# Minibinder variants against a bacterial ArsR family regulator

The binder covered a largely helical surface of a bacterial ArsR family transcriptional regulator, with nonpolar side chains in the middle and charged ones along one edge. The starting design, 73 residues long, laid two helices across it. All structures and effects here were computed, not measured, and real binding may differ.

Target sequence: MSQQTMNYLRDCLPIFEMLGDENRQNIAILLFANDRLNVGELTDMIHLSRPAVSHHLKLMLYAELVEVAQEGKERYYRLKAEATLQRLKNLTNSLENDIKNRESK

Starting binder: GRKSEKIFDIAKDLLERSLKLAKKFKKELKKADDKDKKEKKEIILFLKLLQASFKFNIVLLIAAEPKEKKKKS

Backbone model:
């Protein structure tokens, strides 16, 4: 596999780690479906405590799956859907190219 | 089309391509000799990452449905 593919793979590892948890999958669904939500709103929609929701959002923020914006005293989270799709697209494209080159003479 | 429809189309395409790649890597893993331990580890790692791509694309496909308020998820 090419060095480019290995770099894209490393970039995508946090996506795998985050989406291995069913609660984070549900949080991602809720954020994209509702455009943006704060912790209180998310807590009302999911069977988790407020500290647990906040912890998941912090992990997802570090993995760059979500972004946060301060509006007054509230912090609103949004799924970084396009950016994350681009990270996965880069890996998929690079993998397809590596396989194509390996299969052709 | 809307932004949600654009994202839905992209996620659907990536899901199909990821499944195709996963089928190829699963075949390569079955063929890999025990002598090719490095190749086997790389294939397993790529299969794990294709699962992450699969999960995220499914998240977007589910969430891009504009009618989920009235329907079971």
């Amino acid at each position: 596999m090419s060095q480019q593919t290995m770099n894209y793979l490393r970039d995508c590892l946090p996506i795998f780690e985050m989406l291995g948890d069913e609660n984070r999958q549900n949080i991602a669904i809720l954020l994209f479906a509702n455009d943006r939500l704060n912790v209180g709103e998310l807590t009302d929609m999911i069977h988790l405590s407020r500290p647990a929701v906040s912890h998941h959002l912090k992990l997802m923020l570090y993995a760059e799956l979500v972004e946060v914006a301060q509006e007054g005293k509230e912090r609103y989270y949004r799924l970084k859907a396009e950016a994350t799709l681009q990270r996965l697209k880069n890996l998929t494209n690079s993998l397809e190219n590596d396989i194509k080159n390996r299969e052709s003479k | 089309g809307r932004k949600s429809e654009k994202i839905f189309d992209i996620a659907k395409d990536l899901l199909e391509r990821s499944l195709k790649l996963a089928k190829k890597f699963k075949k390569e893993l079955k063929k890999a000799d025990d002598k090719d331990k490095k190749e086997k580890k790389e294939i397993i790692l790529f299969l794990k990452l294709l699962q992450a791509s699969f999960k995220f694309n499914i998240v977007l496909l589910i969430a891009a449905e504009p009618k989920e308020k009235k329907k079971k998820s």

Each variant carried mutations in the binder and was compared with the template, the best design up to that point.

## 1. A52V, A63L

In the binder's second helix, A52 touched target F16, and A63 sat against target I29, F32 and A33. With A52V and A63L, predicted binding dropped. No reliable pose emerged, perhaps because one or both sites lacked room for a larger side chain.

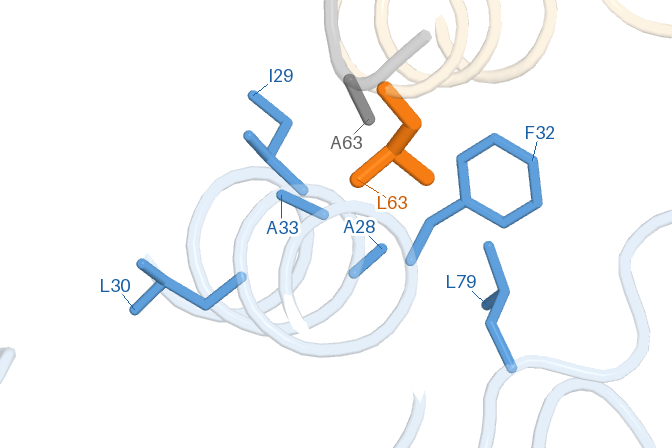
A63L overlaid on the template pose near target I29, F32 and A33, with the old side chain gray, the new one orange and target residues blue. These views use one predicted model apiece and draw its polar contacts as dashes; the description keeps to bonds found in a majority of the models.

## 2. R17N, V59N, L60Y

First-helix R17 touched target T92, hydrogen-bonded to N93 and formed a salt bridge with E96. V59 met target Q25, A28 and I29, and L60 met target F32 and L85. This variant's modelled binding was far weaker than the template's. Its placement was uncertain; losing the salt bridge and adding polar groups to a nonpolar patch could both have hurt.

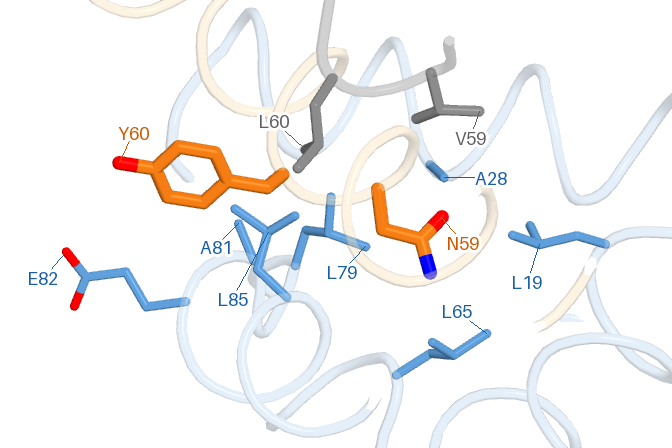
L60Y and V59N overlaid on the template pose near target L19, A28 and L85.

## 3. V59F

Here V59, nestled against target Q25, A28 and I29, changed alone. With V59F, the binder was predicted to rank below the template. It found no dependable pose, suggesting that the ring was too bulky.

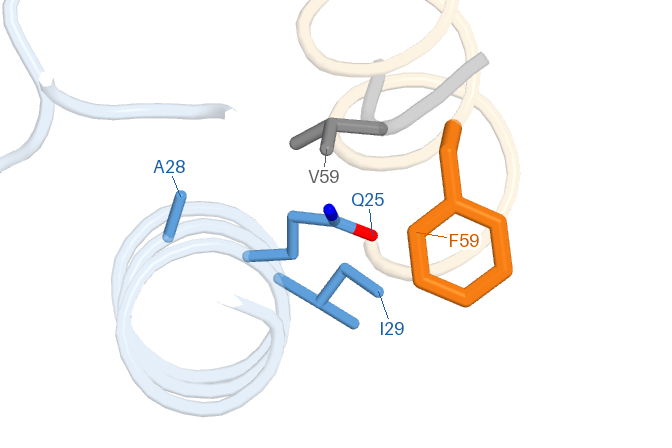
V59F overlaid on the template pose beside target Q25, A28 and I29.

## 4. I10E

I10, in the first helix, rested on target L85. The model suggested that I10E enhanced recognition, and it became the template. Glutamate kept the L85 contact, although binder F25 lost target M1. Attraction to nearby target K89 may have helped, but no salt bridge appeared at this stage.

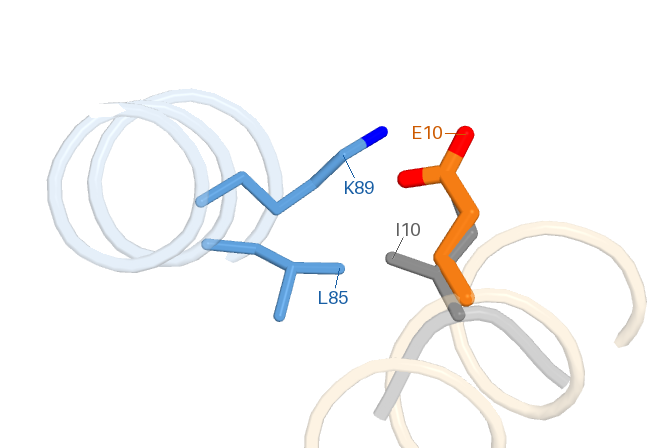
I10E with target L85 and K89.

## 5. L49A, K55R

In the second helix, L49 lay against target L9 and F16, while K55 grazed target L19, G20 and Q25. With L49A and K55R, computed binding rose, and both were kept. A49 retained only F16, R55 settled onto L19, and binder F25 regained target M1. Relieved crowding or arginine's better packing could have been responsible.

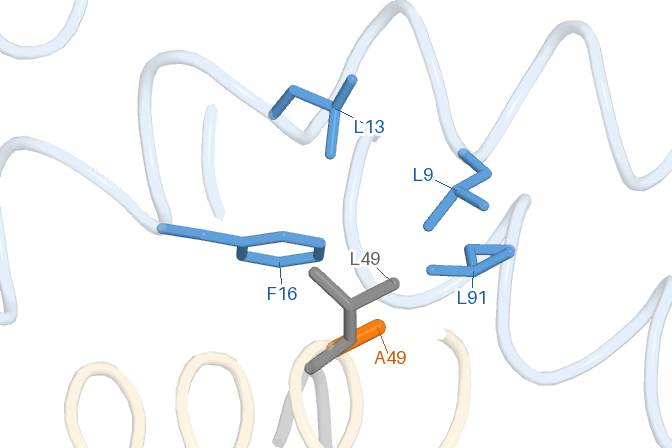
L49A with target L9, L13, F16 and L91.

## 6. F25I, S53D, A64P

First-helix F25 covered target M1, L95 and I99. S53 brushed target F16 and L88, and A64, just past the second helix, brushed target F32. The variant's predicted binding was much weaker than the template's. I25 lost M1, D53 hydrogen-bonded to target T92, and P64 skimmed target A33. Removing the ring and putting a charge beside nonpolar residues were both plausible costs.

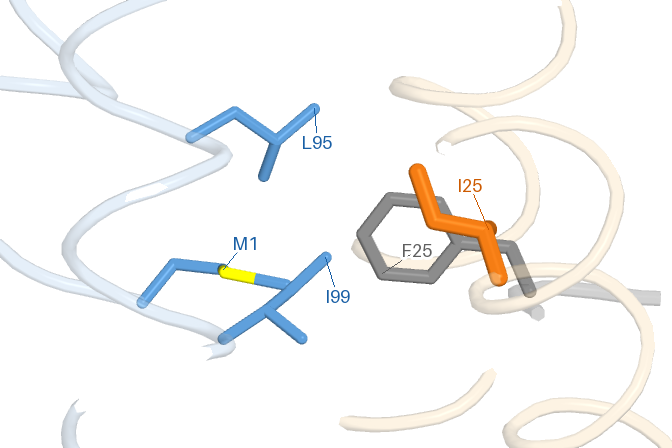
F25I with target M1, L95 and I99.

## 7. E28S, L60K, A63R

First-helix E28 formed a salt bridge with target R102, while L60 and A63 shared target F32. With these mutations, the binder was expected to rank far below the template. No convincing complex formed. Serine could not keep the salt bridge, and the new positive charges probably suited the nonpolar patch poorly.

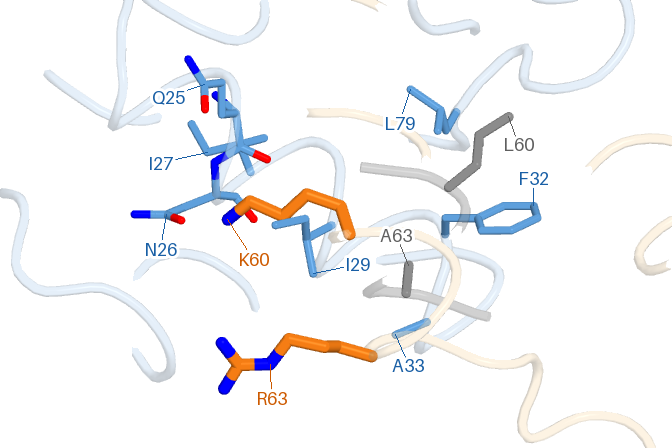
L60K and A63R overlaid on the template pose near target I29, F32 and A33.

## 8. R17F, A49F, F56N

R17 engaged target T92, N93 and E96, and A49 touched target F16. Second-helix F56 filled a pocket of target L19, L65, L79, T84, L85 and L88. The model suggested that these mutations severely hindered recognition. The pose was unresolved. Emptying the pocket seemed a likely cause, though the lost arginine and added bulk at binder position 49 may have contributed.

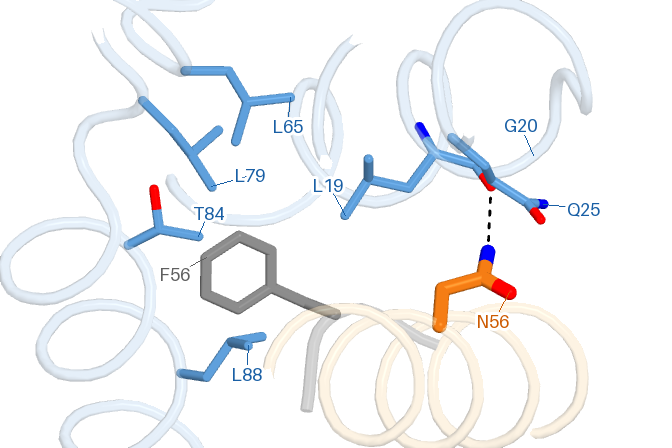
F56N with target L19, L65, L79, T84 and L88.

## 9. K38D, E39R, V59I

K38 and E39, early in the second helix, had no lasting target contacts; V59 met target Q25, A28 and I29. With all three mutated, predicted binding rose, and this became the template. I59 added target L19, and binder R55 hydrogen-bonded to that residue's backbone. D38 and R39 made no steady contacts, so a snugger fit from isoleucine's extra carbon was the simplest explanation, though it was not tested alone.

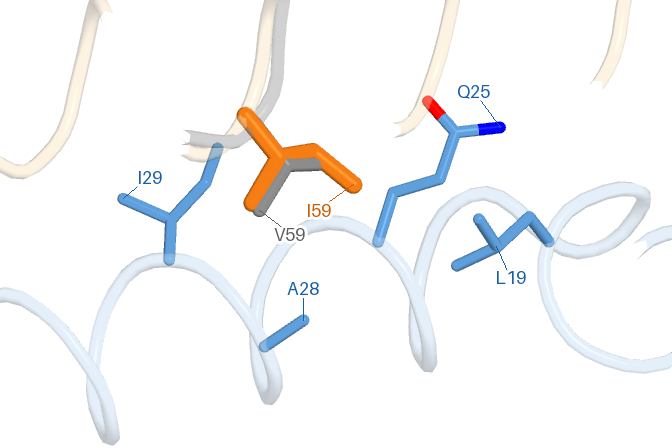
V59I with target L19, Q25, A28 and I29.

## 10. I7Y, Q51R, I59L

First-helix I7 touched target F32, A81 and E82, Q51 grazed target F16, and I59 spanned target L19, Q25, A28 and I29. In this variant, modelled binding was weaker than in the template. Y7 added target L85 and R51 made no steady contact, while L59 kept only I29. Leucine matches isoleucine in size, so the site may have depended on where the side chain branched.

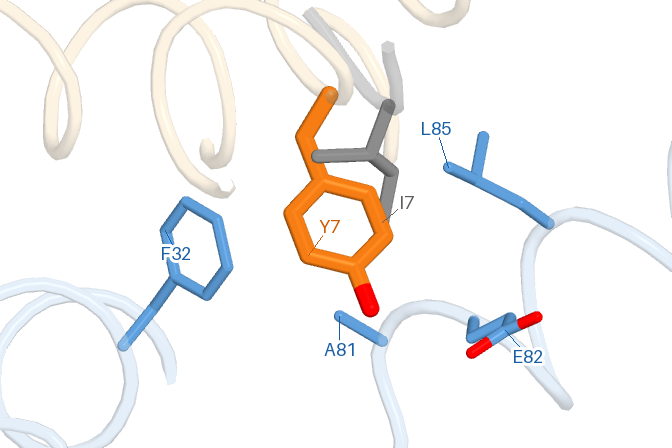
I7Y with target F32, A81, E82 and L85.

## 11. I7M, F25N, E42V

I7 lay against target F32, A81 and E82, F25 covered target M1, L95 and I99, and second-helix E42 skimmed target M1. The mutated binder was predicted to rank far below the template. M7 traded F32 for target L85, V42 reached target M6, and N25 only brushed L95. The gains apparently could not replace the ring's nonpolar packing.

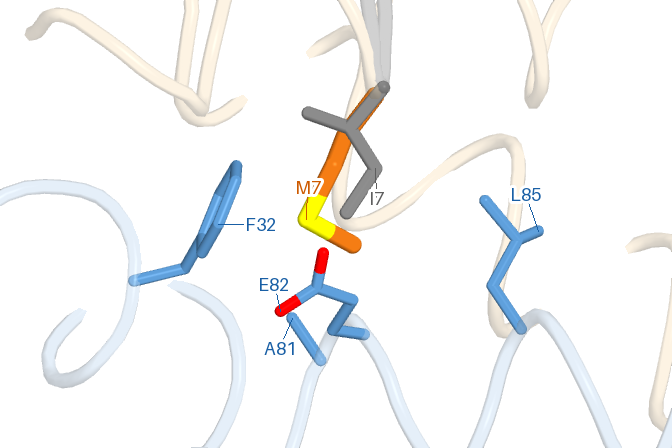
I7M with target F32, A81, E82 and L85.

## 12. F25T, E42V, Q51F

F25 again started on target M1, L95 and I99, with E42 and Q51 grazing target M1 and F16, respectively. The model suggested that this set greatly hindered recognition. V42 lay against M1, but neither T25 nor F51 held a contact. Losing the ring was again a likely cause, although E42V was also shared with variant 11.

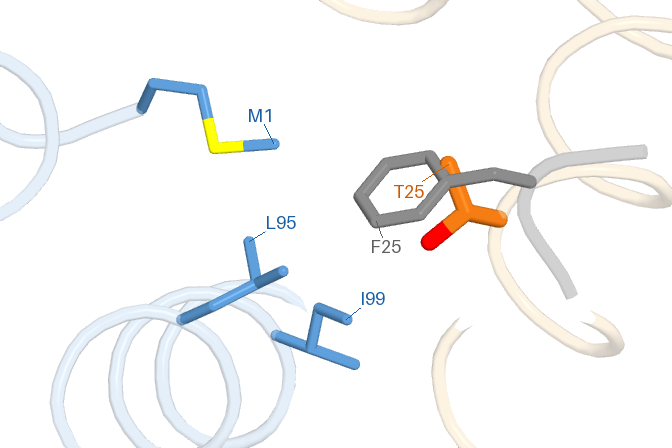
F25T with target M1, L95 and I99.

## 13. F56Q, I59R, A64L

F56 occupied its pocket, I59 sat beside it on target L19 and I29, and A64 brushed target F32. With these mutations, computed binding dropped sharply. The binder could not be placed reliably, probably because polar and charged groups had replaced neighboring hydrophobic anchors.

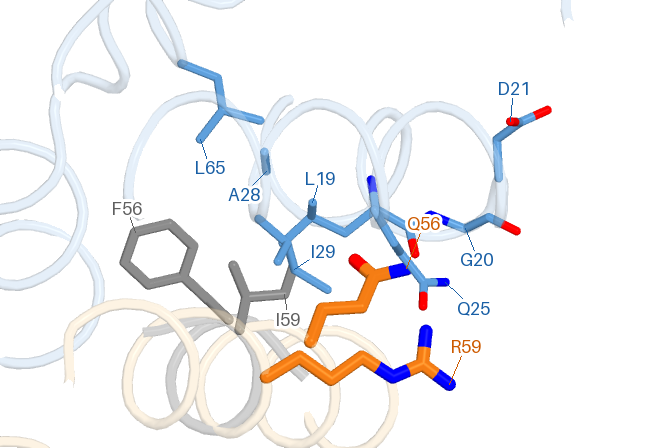
F56Q and I59R overlaid on the template pose near target L19, Q25, I29 and L65.

## 14. S4V, S53I, A64K

S4, near the binder's N-terminus, had no steady contact, S53 touched target L88, and A64 skimmed target F32. This variant's predicted binding was stronger than the template's, and all three mutations were carried forward. I53 reached target F16, L88 and L91, K64 lay against F32, and V4 stayed clear. Isoleucine plausibly filled nonpolar space that serine had left open, though the credit could not be divided.

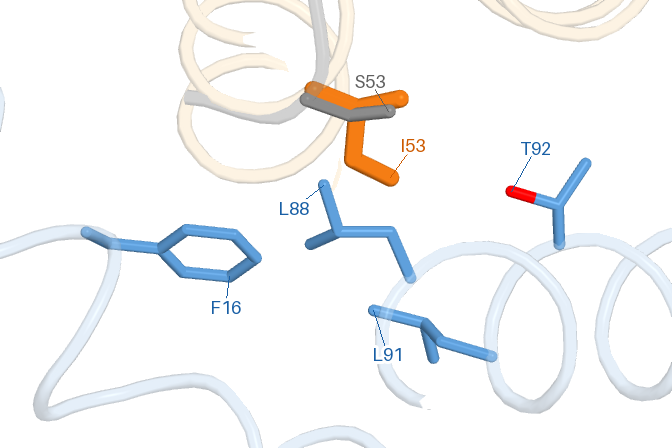
S53I with target F16, L88, L91 and T92.

## 15. R17K, S18D, D36N

R17 engaged target T92, N93 and E96; its neighbor S18 and loop residue D36 had no lasting contacts. With these mutations, the binder was expected to rank far below the template. K17 preserved arginine's interactions, N36 stayed clear, and D18 hydrogen-bonded to T92. Partly burying aspartate may have been costly, but the contacts gave no clear explanation.

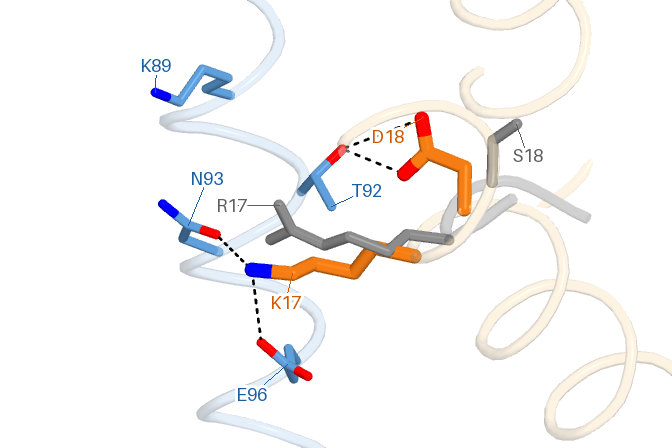
R17K and S18D with target K89, T92, N93 and E96.

## 16. F25Y, R55A, A63G

F25 covered target M1, L95 and I99, R55 lay on target L19 and Q25, and A63 met target I29, F32 and A33. The model suggested that these mutations left recognition about the same, and the template stayed. Y25 lost M1 but kept L95 and I99, adding a hydrogen bond to the L95 backbone. A55 lost contact and G63 barely reached its patch. Either those contacts were dispensable or tyrosine compensated.

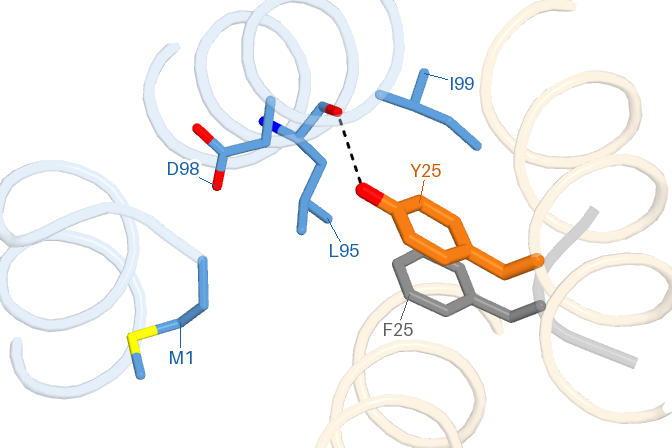
F25Y with target M1, L95, D98 and I99.

## 17. R17K, P66V, K67N

R17 bridged to target E96 and met T92 and N93, while P66 and K67, in the binder's tail, made no steady contacts. With these mutations, predicted binding held steady, and the template was retained. K17 kept the polar interactions, V66 touched target A33, and N67 hydrogen-bonded to its backbone. Lysine thus seemed tolerable, pointing to S18D or D36N in variant 15.

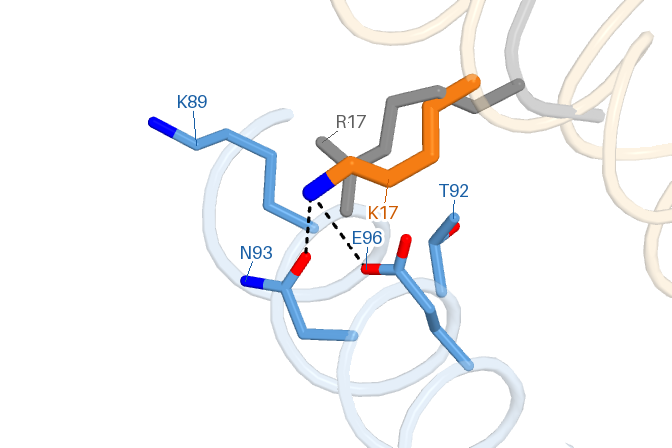
R17K with target K89, T92, N93 and E96.

## The resulting design

Variant 14 was the best overall, with a confidently modelled interface and far better predicted binding than the start. It carried S4V, I10E, K38D, E39R, L49A, S53I, K55R, V59I and A64K.

Final binder: GRKVEKIFDEAKDLLERSLKLAKKFKKELKKADDKDKDRKKEIILFLKALQAIFRFNIILLIAKEPKEKKKKS

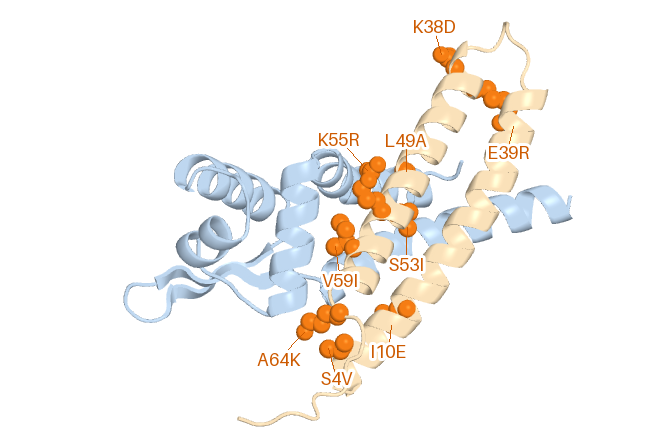
The final complex, with the target pale blue, the binder pale orange and side chains changed from the start as orange spheres.

## What the predictions favored

The predictions favored a fitted hydrophobic face on the binder's second helix: F56 in the pocket around target L19, L65 and L88, I53 against target F16 and L91, a β-branched residue such as I59 against target A28 and I29, and L60 on target F32. Small residues suited binder positions 49, 52 and 63. Binder position 25 appeared to need an aromatic ring over target L95 and I99. Binder L14 and F46 also packed against the target but were never varied.

Along the first helix, the final model paired binder K3, E10, R17, K24 and E28 with target E82, K89, E96, E103 and R102, respectively; lysine also served at binder position 17.

Predicted binding fell in variants with polar residues at binder positions 56, 59 or 60, phenylalanine or leucine at 59, bulk at 63, a nonaromatic residue at 25, or aspartate at 18 or 53. Only V59F among these was tested alone, so the rest remained inferences about what to avoid.